The target is the Talin IBS2B domain-containing protein from Bilateria.

Target sequence: MFYLFYLPPLSVSLRLSVSLLPLPAPPPRENILKTAKALVEDTKMLVSGAASGQDKLAQAAQSSAKTITQLTDVVKLGAASVGSDDPETQVVLINAVKDVAKALAELIGATKCAAGKAADDPSMYQLKSAAKVMVTNVTSLLKTVKAVEDEATRGTRALEATIECIKQELTVSSHL

Starting binder sequence: SPNIDVYTETFTDEDGVEYTVTVRYDRDTEEFTAEAEGGDPNRPALTILMPLVAFLEYLIKRA

Structure prediction before any mutation:
């Protein structure tokens, strides 16, 4: 399935494109945005949990597990659309999701340890480290998704350019 | 700096405490940094987590 990989350039990514593969393609920006919104809500819940205690932290962990499941499903769908013939792209996308999942699990654990502690507690260094890894891994996931989308767009533009060349040749021939 | 995007936002927690968070993205190095000012000195974990919230919101704005 090429839902993620055959969509038009990012500026027009909300439109379905006609491709040589007949499957309808969901917009990659919608999937990225949905995932990013879920991660924002999970992180806000962690903030509330660090302020409020263990019940809120448990809710944040449960919400985070759901978000990782949603992200995995979205990426598996996109990888499957490419991956009938390109397993390397499947591996790259799946590994990026695994890295985000690991970072989020580490962040939740570090938040539980740091909650209620003083600023000089060693748990603050672990929390800072976990937050930095989270930034790195989410950025890497989004860059990976964009790189895959850009490759799919190049294929579409190459086809369109070929069609335009054929149209021009037919126009010149009709004048002869 | 011409190749650094800056995003600043103020967050207010449930207790009315304000955090000013600045996210910087360097387009040349492709690195993010985020820093928070303000906040509650008795809850330092929130000062560490709020930049992450702002970072993720910034990513949505860029997408």
């Amino acid at each position: 399935m090429f839902y993620l990989f055959y969509l038009p350039p990012l500026s027009v990514s909300l439109r379905l494109s006609v491709s040589l593969l007949p499957l309808p393609a969901p917009p990659p920006r919608e999937n990225i945005l949905k995932t990013a919104k879920a991660l924002v809500e999970d992180t806000k819940m962690l903030v509330s949990g660090a302020a409020s205690g263990q019940d809120k932290l448990a809710q944040a962990a449960q919400s985070s597990a759901k978000t990782i499941t949603q992200l995995t499903d979205v990426v598996k769908l996109g990888a499957a659309s490419v991956g009938s013939d390109d397993p390397e792209t499947q591996v790259v996308l799946i590994n990026a999701v695994k890295d985000v999942a690991k970072a989020l699990a580490e962040l939740i654990g570090a938040t539980k340890c740091a909650a209620g502690k003083a600023a000089d507690d060693p748990s603050m260094y672990q929390l800072k480290s976990a937050a930095k890894v989270m930034v790195t891994n989410v950025t890497s996931l989004l860059k990976t998704v964009k790189a895959v989308e850009d490759e799919a767009t190049r294929g579409t533009r190459a086809l369109e350019a070929t069609i335009e060349c054929i149209k021009q040749e037919l126009t010149v021939s009709s004048h002869l | 700096s011409p190749n650094i995007d800056v995003y600043t936002e103020t967050f207010t927690d449930e207790d009315g405490v304000e955090y000013t968070v600045t996210v910087r993205y360097d387009r040349d190095t492709e690195e993010f940094t985020a820093e928070a000012e303000g906040g509650d000195p008795n809850r330092p974990a929130l000062t560490i987590l709020m930049p992450l919230v702002a970072f993720l919101e910034y990513l949505i704005k860029r997408a």

All structures and binding outcomes described here are computer predictions rather than measurements.

## Trial 1

Changing the binder from L to Y at position 49 and I to E at position 60 makes predicted binding far weaker. In the parent, the best design so far, L49 meets target V47, L107 and L127, while I60 meets target L33, A36 and K37. The variant cannot be placed reliably. Extra bulk or a new charge could disturb these largely nonpolar helix contacts, but neither mutation is tested alone.

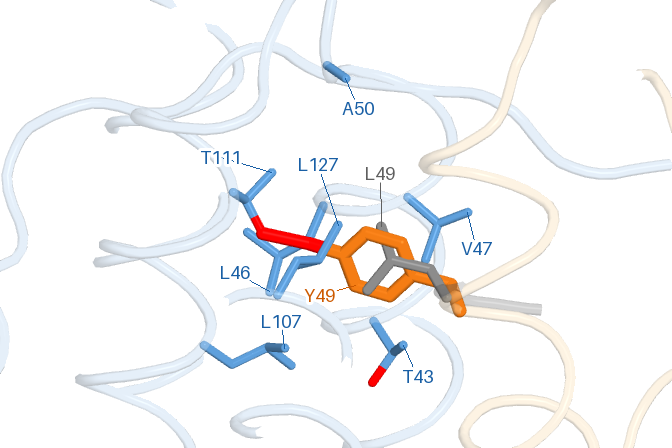
L to Y at position 49, with the old side chain gray, the new one orange, and target residues including V47, L107 and L127 blue. Each close-up shows one of several predicted models, with close polar atoms joined by dashes; the text goes by what most predictions agree on, which may be fewer bonds.

## Trial 2

With P to D at position 41 and A to L at position 63, the prediction is essentially unchanged, and the parent stays. Neither residue at loop position 41 engages the target steadily. The binder's last residue trades a backbone hydrogen bond to target R29 for contact with target L33, and binder I60 reaches target V40. These changes may offset one another.

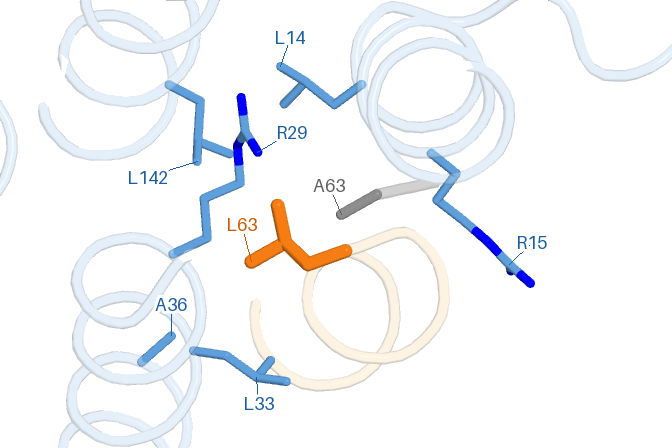
A to L at position 63, near target R29, L33 and L142.

## Trial 3

After a change from R to G at position 43, the modelled interface deteriorates sharply. This loop arginine only grazes target A51, yet without it binder L46 loses target A50 and A51, and binder E30 fits less closely against target K143. Glycine, which makes no lasting contact itself, may loosen the loop that positions the helix.

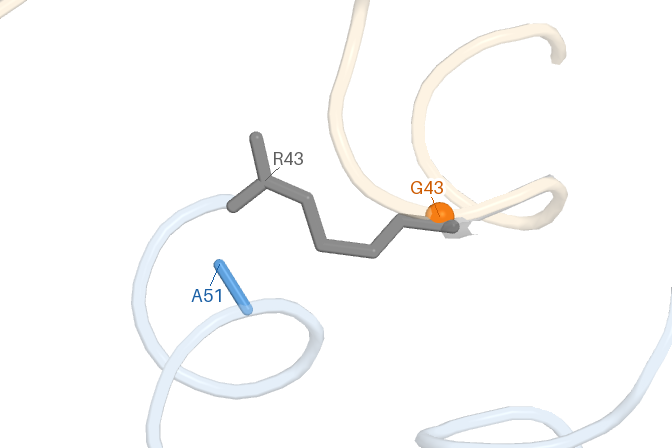
R to G at position 43, beside target A51.

## Trial 4

The mutation F to Y at position 55 comes out level with the parent in the prediction and is not kept. On the binder's helix, F55 touches target V135 and V138, whereas tyrosine retains only V135. Binder E30 also loses its salt bridge to target K143, suggesting that this charge pair is dispensable.

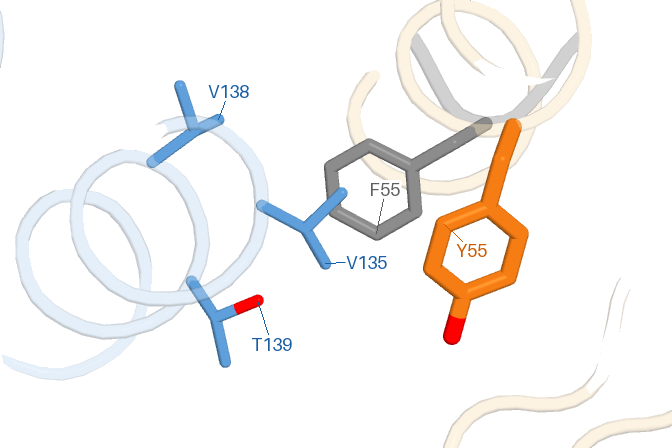
F to Y at position 55, with target V135, V138 and T139.

## Trial 5

Changing L to T at position 52 leaves predicted binding about the same. Leucine reaches from the helix to target T43, L107 and M134, and the shorter threonine gives up only L107. The site appears to tolerate a smaller, more polar residue, though the parent keeps leucine.

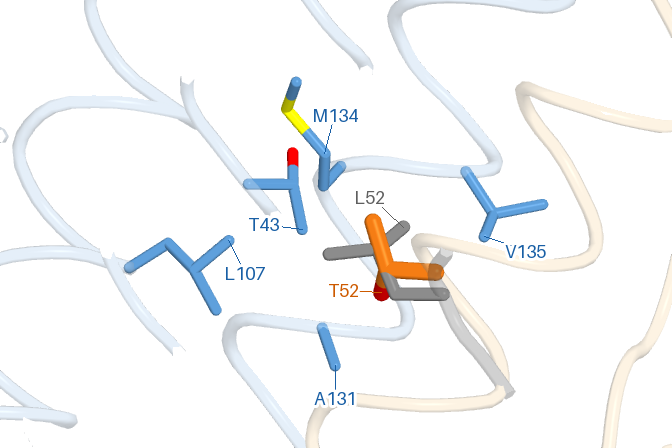
L to T at position 52, among target T43, L107 and M134.

## Trial 6

The mutation L to K at position 56 is predicted to destabilize the complex severely. Binder L56 nestles against target L39, V40 and V138, and with lysine no dependable arrangement emerges. The likely cost is stripping water from a charged group to bury it among hydrocarbon side chains.

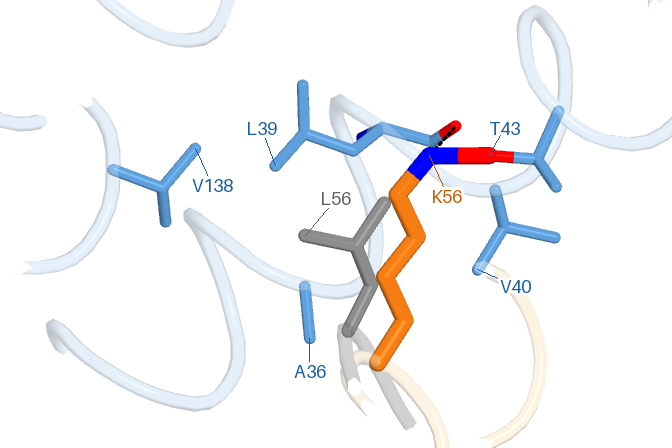
L to K at position 56, facing target L39, V40 and V138.

## Trial 7

Combining A to L at position 45 with L to Q at position 56 puts the variant far behind in the prediction. The parent's A45 touches target A114, and its L56 fills the hydrophobic site just described. The variant's placement is uncertain, so crowding at 45, polarity at 56, or both could be responsible.

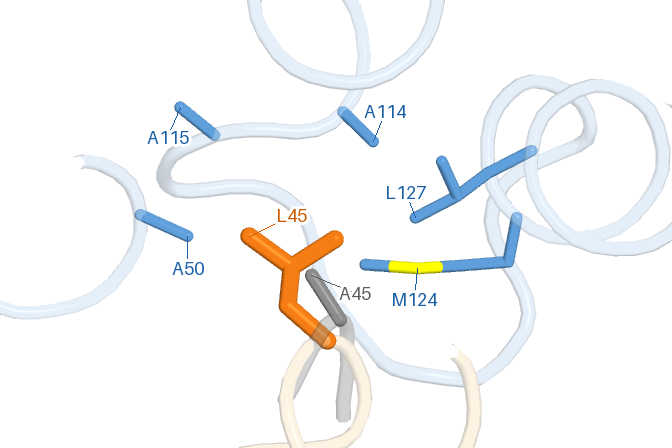
A to L at position 45, near target A50, A114 and M124.

## Trial 8

With L to F at position 46, the modelled interface holds steady, and the parent is retained. Leucine, early in the binder's helix, spans target V47, A50 and A51, while phenylalanine touches only V47. The salt bridge from binder E30 again disappears without an evident penalty.

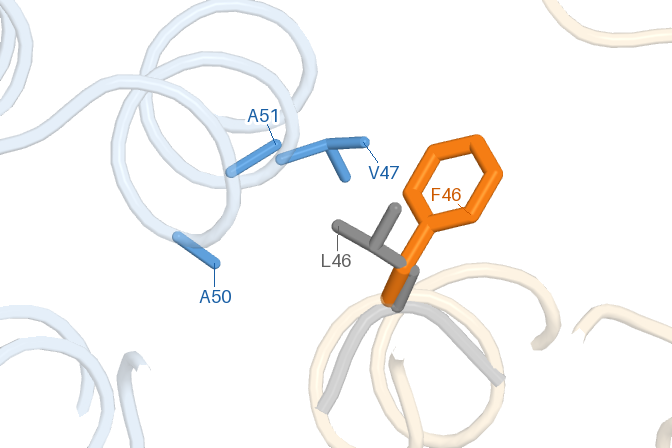
L to F at position 46, alongside target V47, A50 and A51.

## Trial 9

A variant carrying only A to L at position 45 is predicted to bind far more weakly. Alanine's methyl group sits against target A114, and leucine yields no trustworthy complex, probably because the helices approach too closely to admit it. This mutation alone could therefore account for trial 7, leaving the effect of glutamine at 56 unresolved.

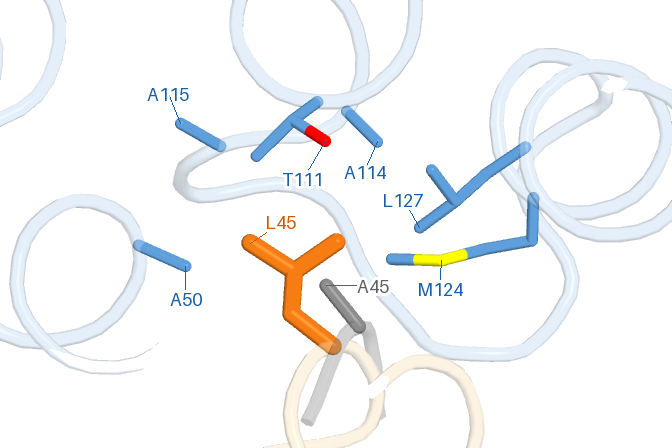
A to L at position 45, with target T111, A114, A115 and L127.

## Trial 10

Predicted binding is much weaker with P to W at position 44. Proline begins the binder's helix and rests against target A118, A119 and M124, where a loop meets a helix. The tryptophan variant has no reliable fit, perhaps because this corner needs proline's compactness or its rigid backbone.

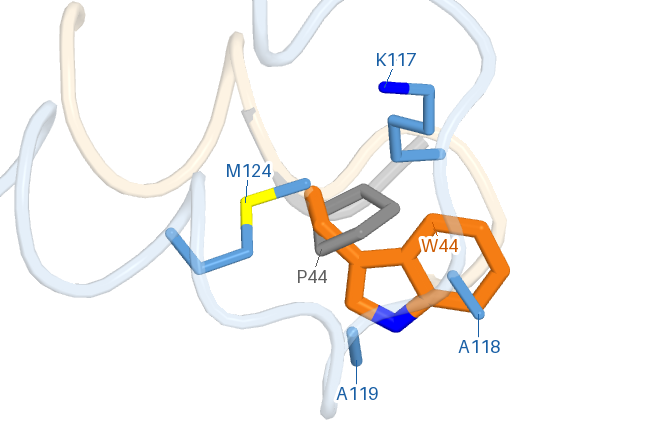
P to W at position 44, beside target A118, A119 and M124.

## Trial 11

Together, E to H at position 14 and I to R at position 48 make the modelled interface deteriorate greatly. The parent's loop residue E14 merely brushes target S48, whereas its I48 lies against target M124, L127 and K128. Arginine would bring positive charge to a nonpolar patch beside a lysine. That is a plausible cause, but the variant's structure is uncertain and the mutations are not separated.

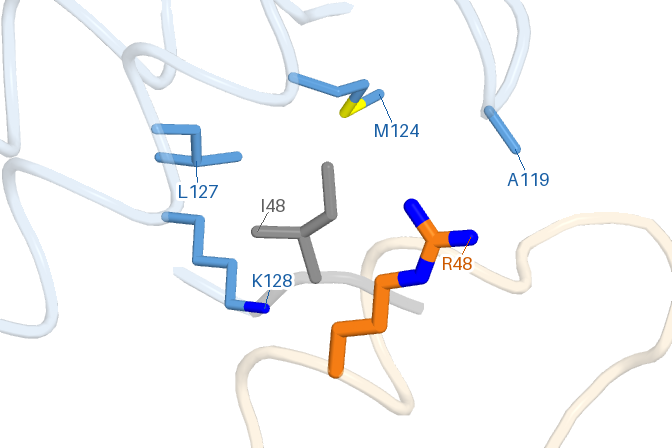
I to R at position 48, near target M124, L127 and K128.

## Trial 12

Pairing E to K at position 30 with L to W at position 59 is predicted to destabilize the complex strongly. In the parent, strand residue E30 pairs with target K143, and helix residue L59 touches target L142. No convincing complex is found for the variant. Charge repulsion and tryptophan's bulk are both possible causes, since reversing a salt bridge can cost more than losing it.

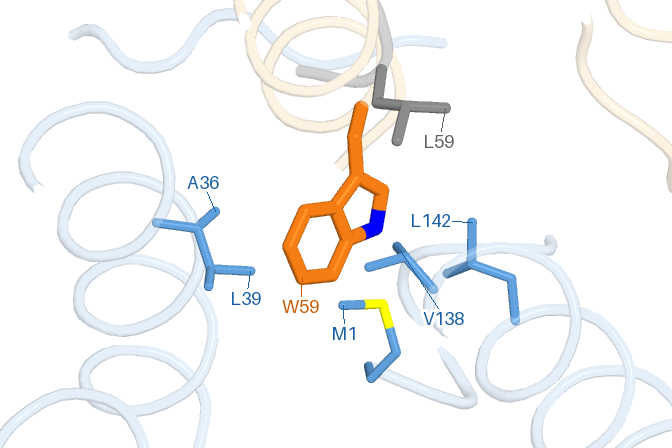
L to W at position 59, with target L39, V138 and L142.

## Trial 13

With P to I at position 51, the design is predicted to bind far more tightly and becomes the new parent. Neither residue has a consistent target contact. Proline within a helix cannot donate a backbone hydrogen bond, so its replacement probably makes the binding helix more regular. Elsewhere, binder E14 gains a hydrogen bond to target S48 and binder L59 reaches target V138, while some packing against target L33, L127 and K143 is lost.

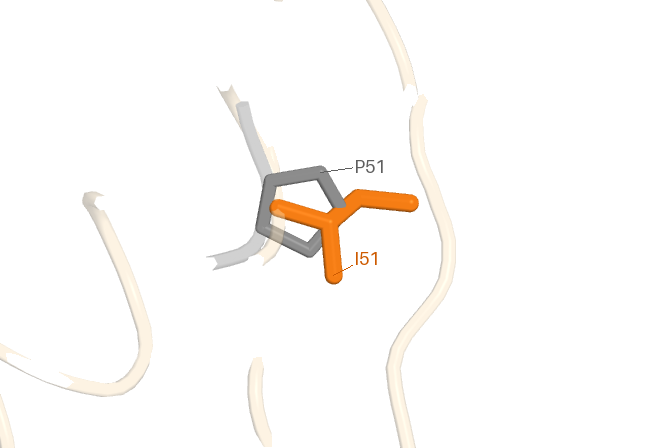
P to I at position 51, with no target residue close enough to be drawn.

## Trial 14

Adding I to F at position 48 and I to V at position 60 makes predicted binding weaker than the new parent's. F48 keeps target L127 and K128 but exchanges M124 for A131, and binder L49 loses contact with target L46. V60 preserves the contacts with target A36 and K37. The rearrangement hints that the aromatic ring fits less well.

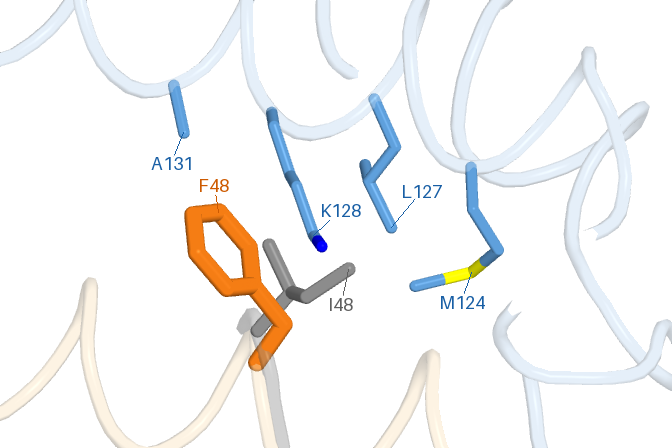
I to F at position 48, among target M124, L127, K128 and A131.

## Trial 15

On its own, A to L at position 63 comes out behind in the prediction. The backbone hydrogen bond to target R29 gives way to contacts with target P28 and L142. In trial 2, with a different parent and an accompanying mutation, this leucine meets target L33 at no net cost, so its effect seems to depend on context.

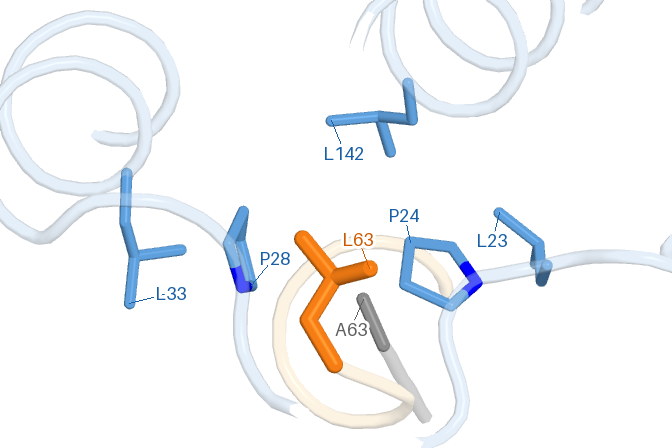
A to L at position 63, with the old binder laid onto the new pose, near target P28, L33 and L142.

## Trial 16

The mutations F to W at position 55 and A to R at position 63 make little difference to predicted binding, and neither is kept. W55 retains target V135 and adds K132. R63 touches target L33, but the hydrogen bond to target R29 is replaced by a close approach of like charges. Added packing may balance that repulsion.

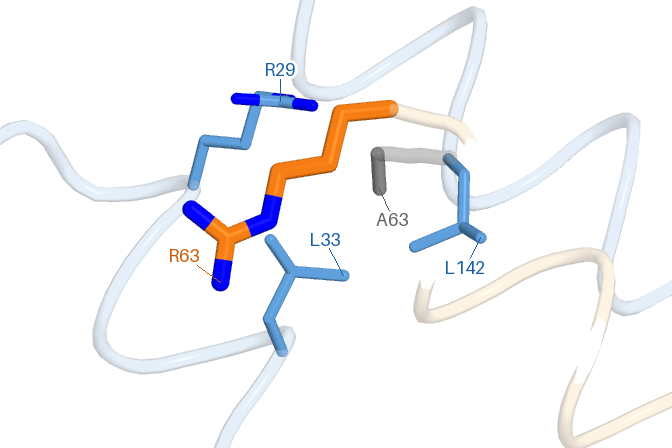
A to R at position 63, beside target R29, L33 and L142.

## Trial 17

Tested alone, I to V at position 60 leaves the modelled interface comparable to the parent's, and isoleucine stays. Both branched side chains reach target A36 and K37. This tolerance points to phenylalanine at 48 as the likely source of the setback in trial 14.

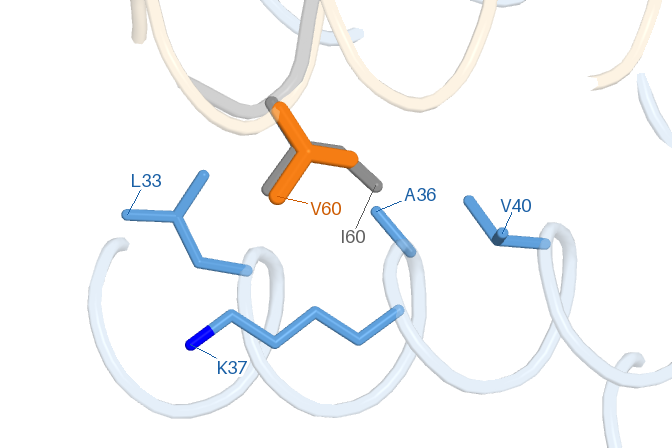
I to V at position 60, facing target L33, A36, K37 and V40.

## Trial 18

With M to F at position 50 and F to M at position 55, the modelled interface improves, and both mutations pass into the parent. Position 50 still touches target V47 and position 55 still touches target V135, while binder L59 loses target V138 and T139. These contacts do not explain the gain, and neither mutation can be credited alone.

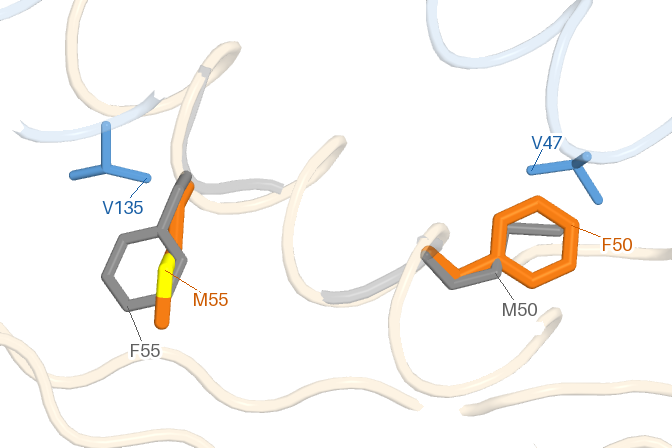
M to F at position 50 and F to M at position 55, with target V47 and V135.

## Trial 19

Changing E to M at position 57 has no appreciable effect on predicted binding, so the parent stands. Methionine keeps this helix position's contact with target V40 but cannot form glutamate's salt bridge to target K44. Binder L49 and L59 regain target L127 and V138, respectively, which may compensate.

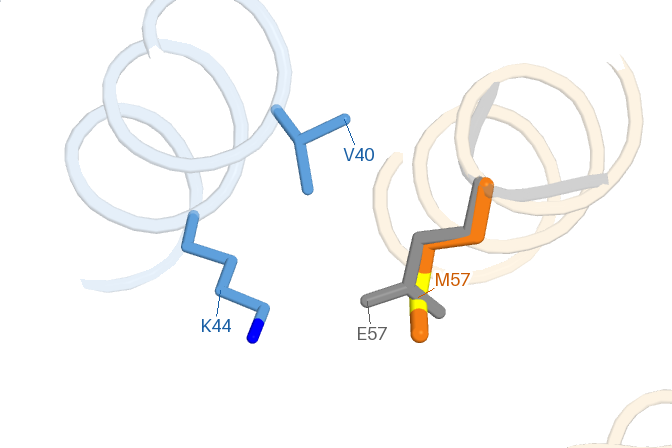
E to M at position 57, near target V40 and K44.

## What the target favors

The best design carries M to F at position 50, P to I at position 51 and F to M at position 55. Its complex is modelled with confidence, and it is predicted to bind far more tightly than the start.

Final binder sequence: SPNIDVYTETFTDEDGVEYTVTVRYDRDTEEFTAEAEGGDPNRPALTILFILVAMLEYLIKRA

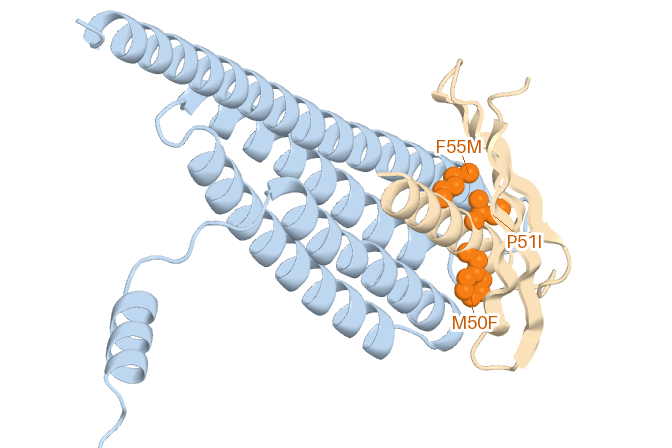
The final complex, with the target pale blue, the binder pale orange, and side chains that differ from the start as orange spheres.

The predictions favor a binder helix with no internal proline and a hydrophobic face laid along the target's helices. Compact P44 and A45 suit its beginning. Aliphatic I48, L49 and L56 meet the target surface around M124, V47 and V138, respectively, supported by binder L46, L52 and V53. F50 and M55 are favored as a pair, and R43 is worth retaining in the preceding loop.

There is latitude for phenylalanine at binder position 46, threonine at 52 and valine at 60, and each salt bridge appears individually expendable. The predictions argue against bulky residues at 44 and 45, glycine at 43 and lysine at 56, and probably against phenylalanine at 48. Lysine at 30, arginine at 48, tyrosine at 49, tryptophan at 59 and glutamate at 60 also warrant caution, although each is tested only alongside another mutation.